# Fitting a nanobody to a helix-turn-helix protein

The target is an HTH cro/C1-type domain-containing protein from Bacteroidota, possibly just one domain of it. Its site combines helix and loop surfaces, with hydrophobic side chains among charged ones.

Target sequence: MEEDENEELVKLGKRIRQLRKFRKLTQLDLEVISGIDNSDISRIEHGKNIAIKSLFKLASALGVKSKDFFDYDGDLPLD

Starting nanobody: QVQLQESGGGLVQPGGSLRLSCAASGTDIRRNVLGWYRQAPGKERELVASINSYGDEGYAESVEGRFTISRDNVKNTLYLQMNSLKPEDTAMYYCRDFRKDSWGQGTQVTVSS

The predicted pose of the binder on its target:
Amino acid sequence: MEEDENEELVKLGKRIRQLRKFRKLTQLDLEVISGIDNSDISRIEHGKNIAIKSLFKLASALGVKSKDFFDYDGDLPLD
Amino acid sequence: QVQLQESGGGLVQPGGSLRLSCAASGTDIRRNVLGWYRQAPGKERELVASINSYGDEGYAESVEGRFTISRDNVKNTLYLQMNSLKPEDTAMYYCRDFRKDSWGQGTQVTVSS
């Protein structure tokens, strides 16, 4: 269902924001690192649909593995 | 403990070049996201260049095409090559290891005629 997909995107967005804050990065910092406009980062953190390539860019920028984004209620990465 | 030591700052004329170095200890820079920030008097600290563990580089719009970040994995040292320097590049420059949330002490760059 479309509602279930939107709920998953919101969970993903919250997890991305959580990991960004864990690294003590602003959205503008993350734009510089990832190449993704900070306005898109803001929308992604609020559940905008995201291309898988953009998710890989965010993983690289935050120094996490892509799988860490899908651990919505998981611990913060130590590496 | 992670320690970062910047060097290479100085006074240059507009159009000049400088190369900043950031020697790291207590961390392996190959595995970290690293960056250069700058802070001008009365302004917020801003990220100007970054490099990730894969070697991907990112730049703030204000320095793109003029600054180049690099690292030497053997010397465990991060570099910032700054070309075509402008007075607005005048700032204290800091390196940062984002994973360890570690900062250097800073090196002053002053661009004036």

Numbering is sequential along each chain, without an antibody scheme. All structures and binding changes here are computed, not measured.

At the start, the binder's framework residue Y37 hydrogen-bonds to target D29, while its L47 rests against target D29, V32 and I33. Binder S50, in the CDR2 loop, also meets I33, and CDR3 reaches target R23, K24, L25, I33 and D79.

## Around the target's helices

Do V to Q at position 33, S to K at 50 and F to W at 98 together impair the nanobody's binding? Yes, predicted binding falls sharply. The original residues all lie near target I33, with binder F98 also against target L25, and the variant cannot be placed reliably. Larger, more polar groups may suit this hydrophobic patch poorly, though no single substitution can be blamed.

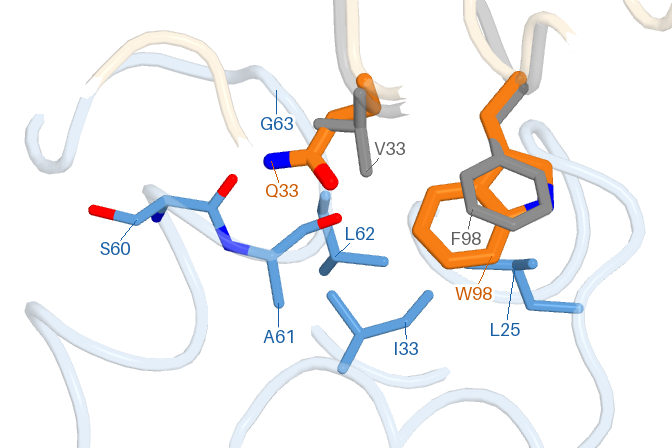
F to W at 98 and V to Q at 33, overlaid on the earlier pose, with old side chains gray, new ones orange and target residues, including L25, I33 and S60, blue. In every panel, a dashed line is a polar contact in that particular model; some don't hold up in repeat predictions, and the text doesn't count them.

How does N to I at position 52 alter recognition of the target? Predicted recognition improves, making this the best design so far. In CDR2, asparagine only grazes target S60, whereas isoleucine also brushes I33 and A61, which may welcome its hydrophobic surface. Elsewhere, binder R99 gains packing against target R23 and loses a hydrogen bond to the D79 backbone.

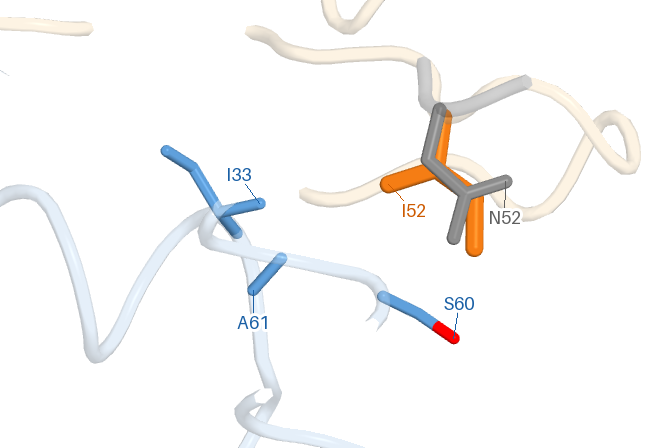
N to I at 52, beside target I33, S60 and A61.

## CDR3 near target R23, CDR2 near target V32

Suppose R to G at position 99 is introduced: is binding predicted to drop? Yes, it drops. The arginine now lies against target R23 and D79, forms a salt bridge with D79 and hydrogen-bonds to R23 through its own backbone. Glycine keeps only a faint touch on R23, so the lost contacts apparently outweigh any relief from having two positive charges close together.

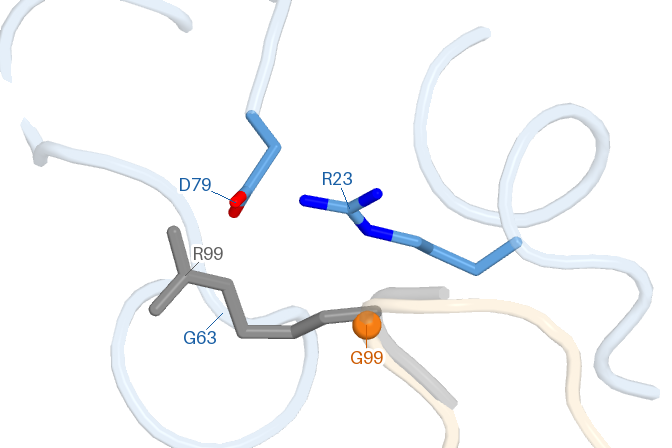
R to G at 99, with target R23, G63 and D79.

Does G to M at position 58 impair binding? Yes, severely, in the prediction. This CDR2 glycine just skims target V32, and with methionine no dependable complex emerges. There may be too little room for a side chain, or the loop may need glycine's flexibility.

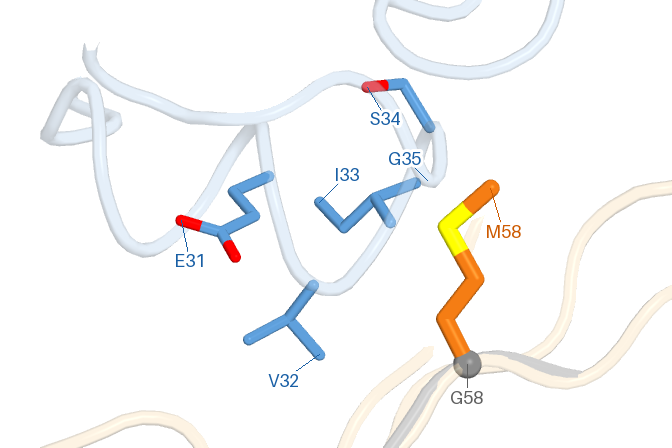
G to M at 58, overlaid on the earlier pose near target V32, I33 and S34.

What does R to W at position 99 do to recognition? Modelled recognition worsens. Tryptophan lies against target R23 and G63 but gives up the D79 salt bridge and the hydrogen bond to R23. Its broad ring seems a poor exchange in these charged surroundings.

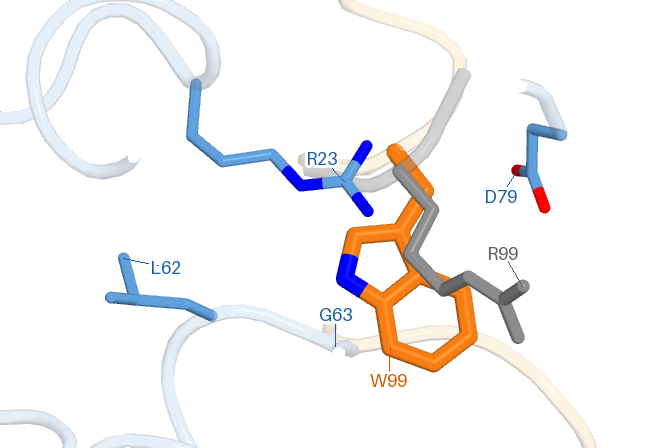
R to W at 99, with target R23, G63 and D79.

## CDR3 along the target's R23 to L25 stretch

With I to Y at position 52, R to T at 96 and K to H at 100, is binding expected to drop? Yes, steeply, and the variant finds no convincing position on the target. Beforehand, binder R96 hydrogen-bonds to the backbone of target R23 and K24, while I52 and K100 make only glancing contacts. Threonine is probably too short to keep those bonds, but the other substitutions may contribute.

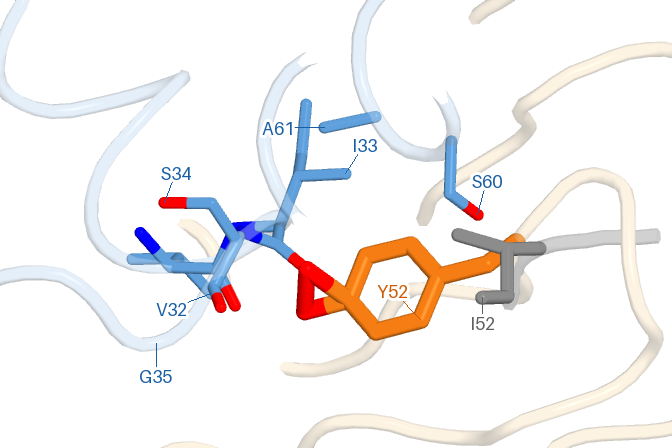
I to Y at 52, near target V32, I33, S60 and A61.

Do F to I at position 98, R to E at 99 and D to Y at 101 impair binding? No, predicted binding improves, and all three are carried forward. Binder I98 keeps the contact with target L25 but lets go of I33. E99 loses the D79 salt bridge and lies against target R23 and G63, replacing a positive charge near R23 with a negative one. Y101 trades a salt bridge with target K24 for packing along F22, R23 and K24, plus hydrogen bonds to R23 and the F22 backbone. Any of these could account for the gain.

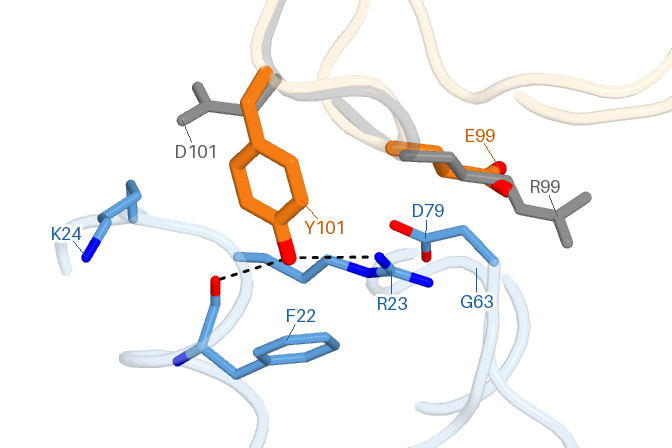
D to Y at 101 and R to E at 99, with target F22, R23, K24 and G63.

How does R to W at position 96 change recognition? It is predicted to worsen. Tryptophan settles against target L25 but loses arginine's hydrogen bonds to the R23 and K24 backbone, which packing apparently cannot replace. Binder V33 also loses its packing on target I33, and binder Y101 its hold on target F22.

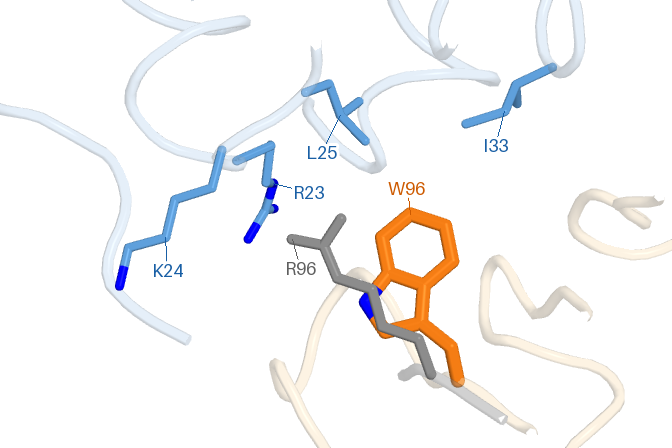
R to W at 96, with target R23, K24, L25 and I33.

Assume S to D at position 50, I to V at 52 and Y to R at 101: does predicted binding fall? Yes, by a lot, leaving no trustworthy bound arrangement. The replaced residues meet target I33, S60 and the F22 to K24 stretch, respectively. Aspartate beside hydrophobic I33 and arginine beside positive R23 and K24 are both plausible causes.

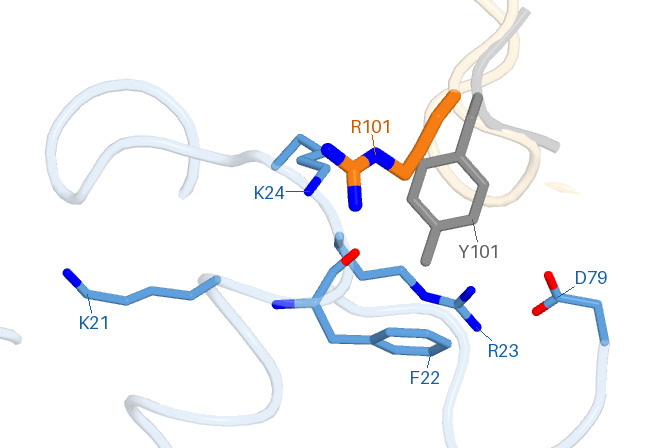
Y to R at 101, overlaid on the earlier pose near target F22, R23 and K24.

Does Y to N at position 101 weaken binding? No, computed binding improves, and N101 joins the best design so far. Asparagine keeps only the packing on target K24, shedding tyrosine's contacts with F22 and R23, while the backbone of binder E99 gains a hydrogen bond to R23. The smaller residue may let CDR3 settle more comfortably.

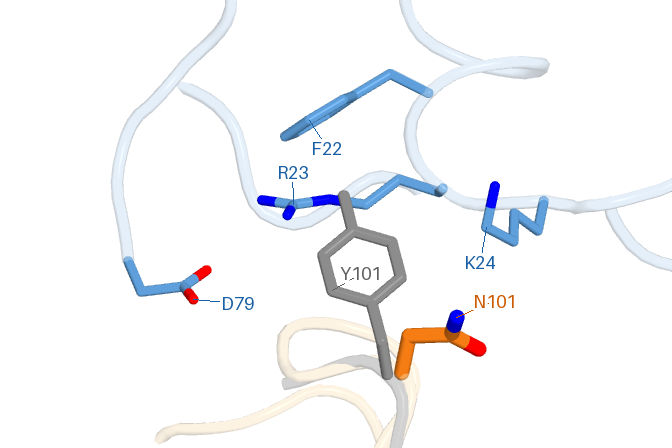
Y to N at 101, with target F22, R23, K24 and D79.

How does I to L at position 98 affect recognition? Predicted recognition worsens, so isoleucine stays. Both side chains rest on target L25, and the contacts do not explain the difference.

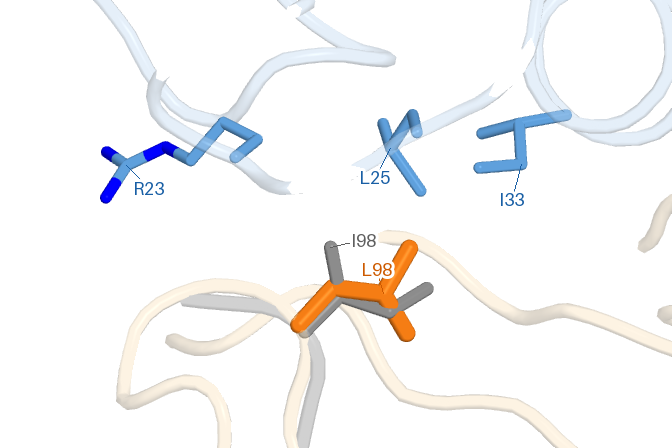
I to L at 98, with target R23, L25 and I33.

## The rim of the interface

If D to L at position 28 is introduced, is binding predicted to drop? No, it stays about level, and aspartate is retained. Neither residue makes lasting contact with the target from this CDR1 position, probably explaining why the charge matters little.

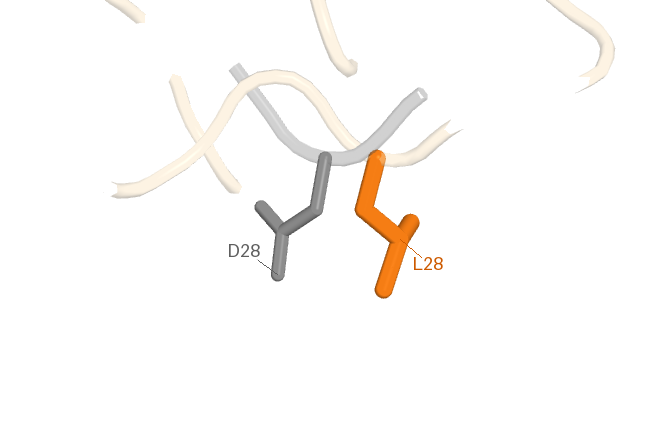
D to L at 28, with no target residue close enough to draw.

Does L to M at position 34 impair binding? No, modelled binding is left essentially intact, though the substitution is not adopted in this trial. One hydrophobic CDR1 residue replaces another, and neither steadily engages the target.

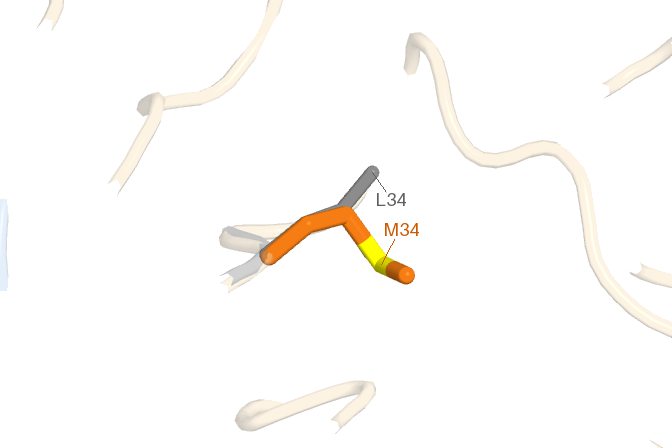
L to M at 34, with no target residue nearby.

How does E to T at position 57 alter recognition? It is predicted to be about unchanged, and glutamate stays. This CDR2 position has no persistent target contact before or after, so there seems little to gain or lose.

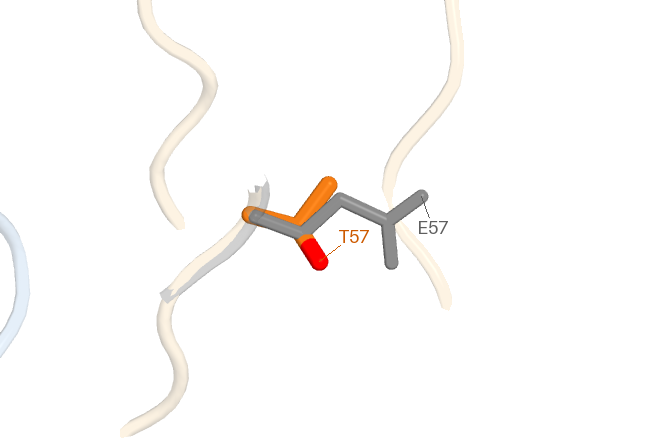
E to T at 57, with no target residue in range.

Given G to S at position 58, is binding expected to fall? Yes, it falls. Where glycine skims target V32, serine adds a hydrogen bond to the backbone of target I33, but binder S50 loses its packing on that same residue. Together with the methionine result, this suggests that even a small side chain here disturbs the fit.

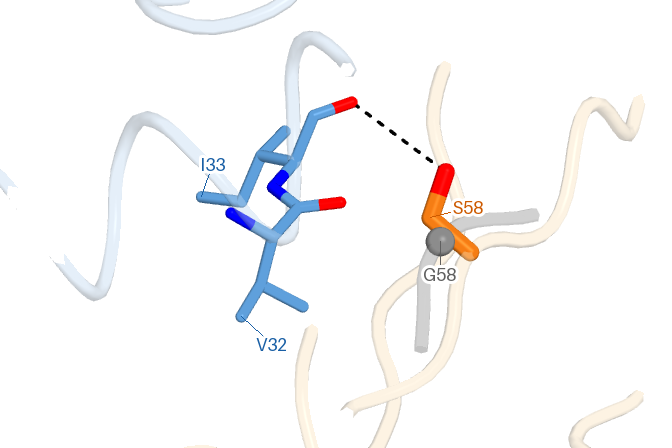
G to S at 58, beside target V32 and I33.

Do L to M at position 34, S to A at 53 and E to T at 99 harm binding? No, predicted binding improves, and all three enter the best design so far. Binder T99 keeps the backbone hydrogen bond to target R23 and shifts its packing from R23 and G63 to D79, which a neutral residue may approach more easily than glutamate. Binder positions 34 and 53 have no steady contact either way, and M34 alone makes little difference. Threonine is thus a plausible contributor, but is never tested alone.

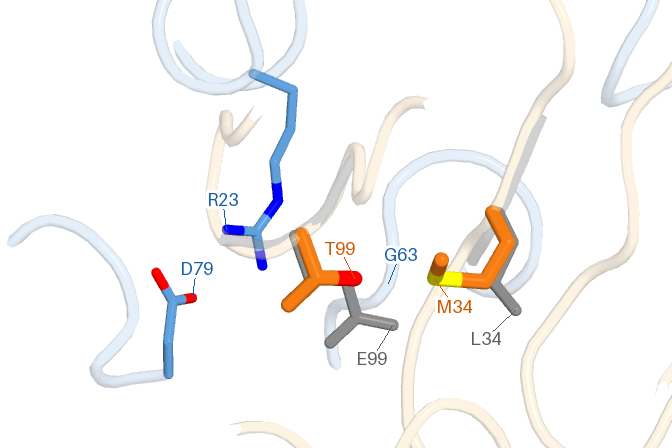
E to T at 99 and L to M at 34, with target R23, G63 and D79.

## The target's backbone at R23 and K24, and its helical face

How do V to I at position 33, R to E at 96 and N to S at 101 alter recognition? Predicted recognition becomes far worse. The binder's new isoleucine keeps valine's contact with target I33 and adds L62, while position 101 touches only lightly before and after. E96 loses the hydrogen bonds to the target backbone, which glutamate's charged side chain cannot donate. Binder Y37 also releases target D29, and binder S50 target I33, suggesting that the combination unsettles the wider interface.

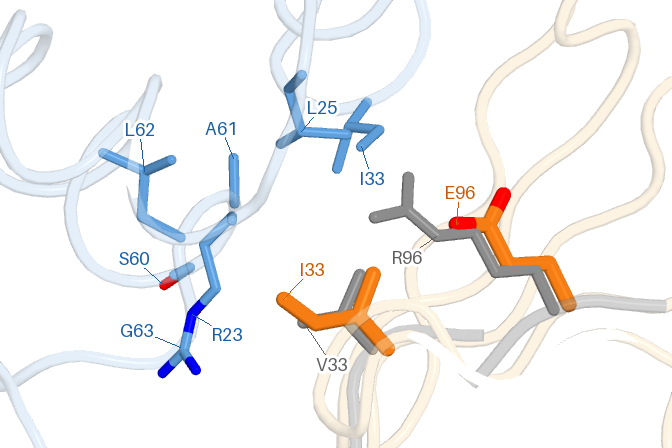
V to I at 33 and R to E at 96, with target R23, L25, I33 and L62.

Suppose I to W at position 52 is made: is binding predicted to drop? Yes, sharply. Isoleucine by now sits against target S60, and the tryptophan variant has no reliable placement. Its ring is probably too bulky for the space beside this helix.

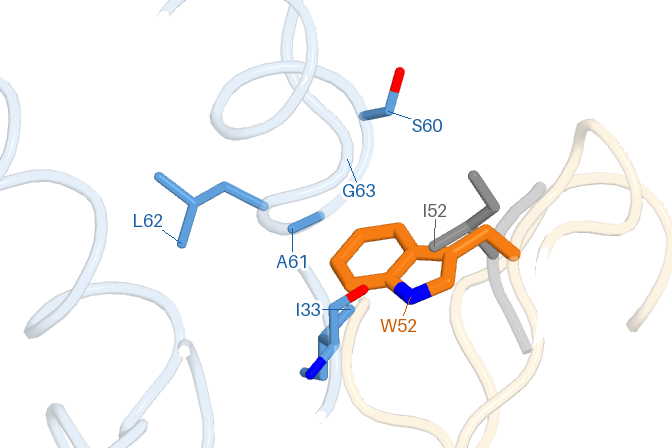
I to W at 52, overlaid on the earlier pose near target I33, S60 and A61.

Does R to Q at position 96 impair binding? Yes, computed binding weakens. Arginine's bonds to the backbone of target R23 and K24 vanish, with no stable contact in their place. Glutamine can donate hydrogen bonds, so reach or positive charge is probably what it lacks.

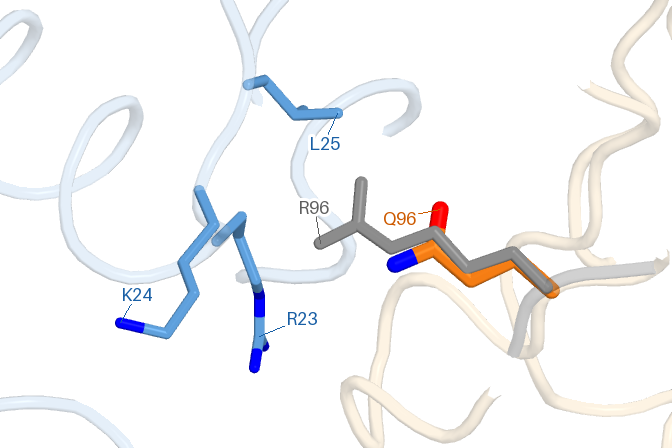
R to Q at 96, with target R23, K24 and L25.

## The whole interface

The best design overall carries M34, I52, A53, I98, T99 and N101. It is predicted to bind far better than the starting nanobody, with a confidently modelled interface.

Final sequence: QVQLQESGGGLVQPGGSLRLSCAASGTDIRRNVMGWYRQAPGKERELVASIIAYGDEGYAESVEGRFTISRDNVKNTLYLQMNSLKPEDTAMYYCRDITKNSWGQGTQVTVSS

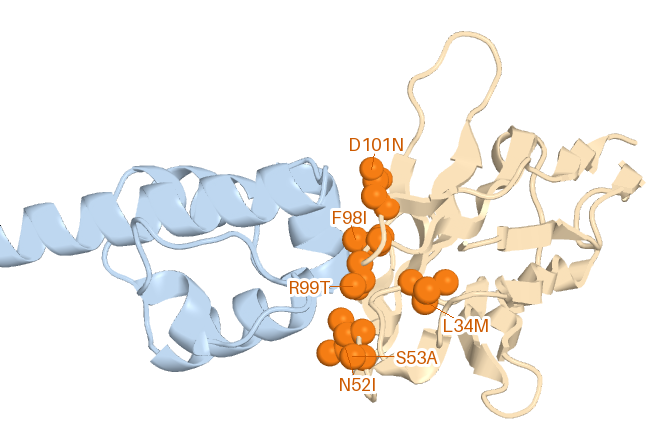
The final complex, with the target pale blue, the binder pale orange and side chains that differ from the start as orange spheres.

The predictions favor arginine at binder position 96, reaching the backbone of target R23 and K24. Every variant that replaces it fares worse. The target's hydrophobic L25, V32 and I33 are covered by the binder's V33, L47, S50 and I98, with isoleucine preferred to leucine at 98. Binder Y37 supplies a hydrogen bond to target D29, although neither it nor L47 is varied.

Around these, the predictions favor a medium-sized hydrophobic residue at 52 against target S60, glycine at 58, and compact, neutral polar residues at 99 and 101, with binder T99 and K100 resting on target D79. The substitutions tried singly at 28, 34 and 57 matter little.

They argue against large rings at 52, added side chains at 58, and glycine or tryptophan at 99. Charge at binder position 50, beside target I33, also looks best avoided, though that evidence comes only from combined substitutions.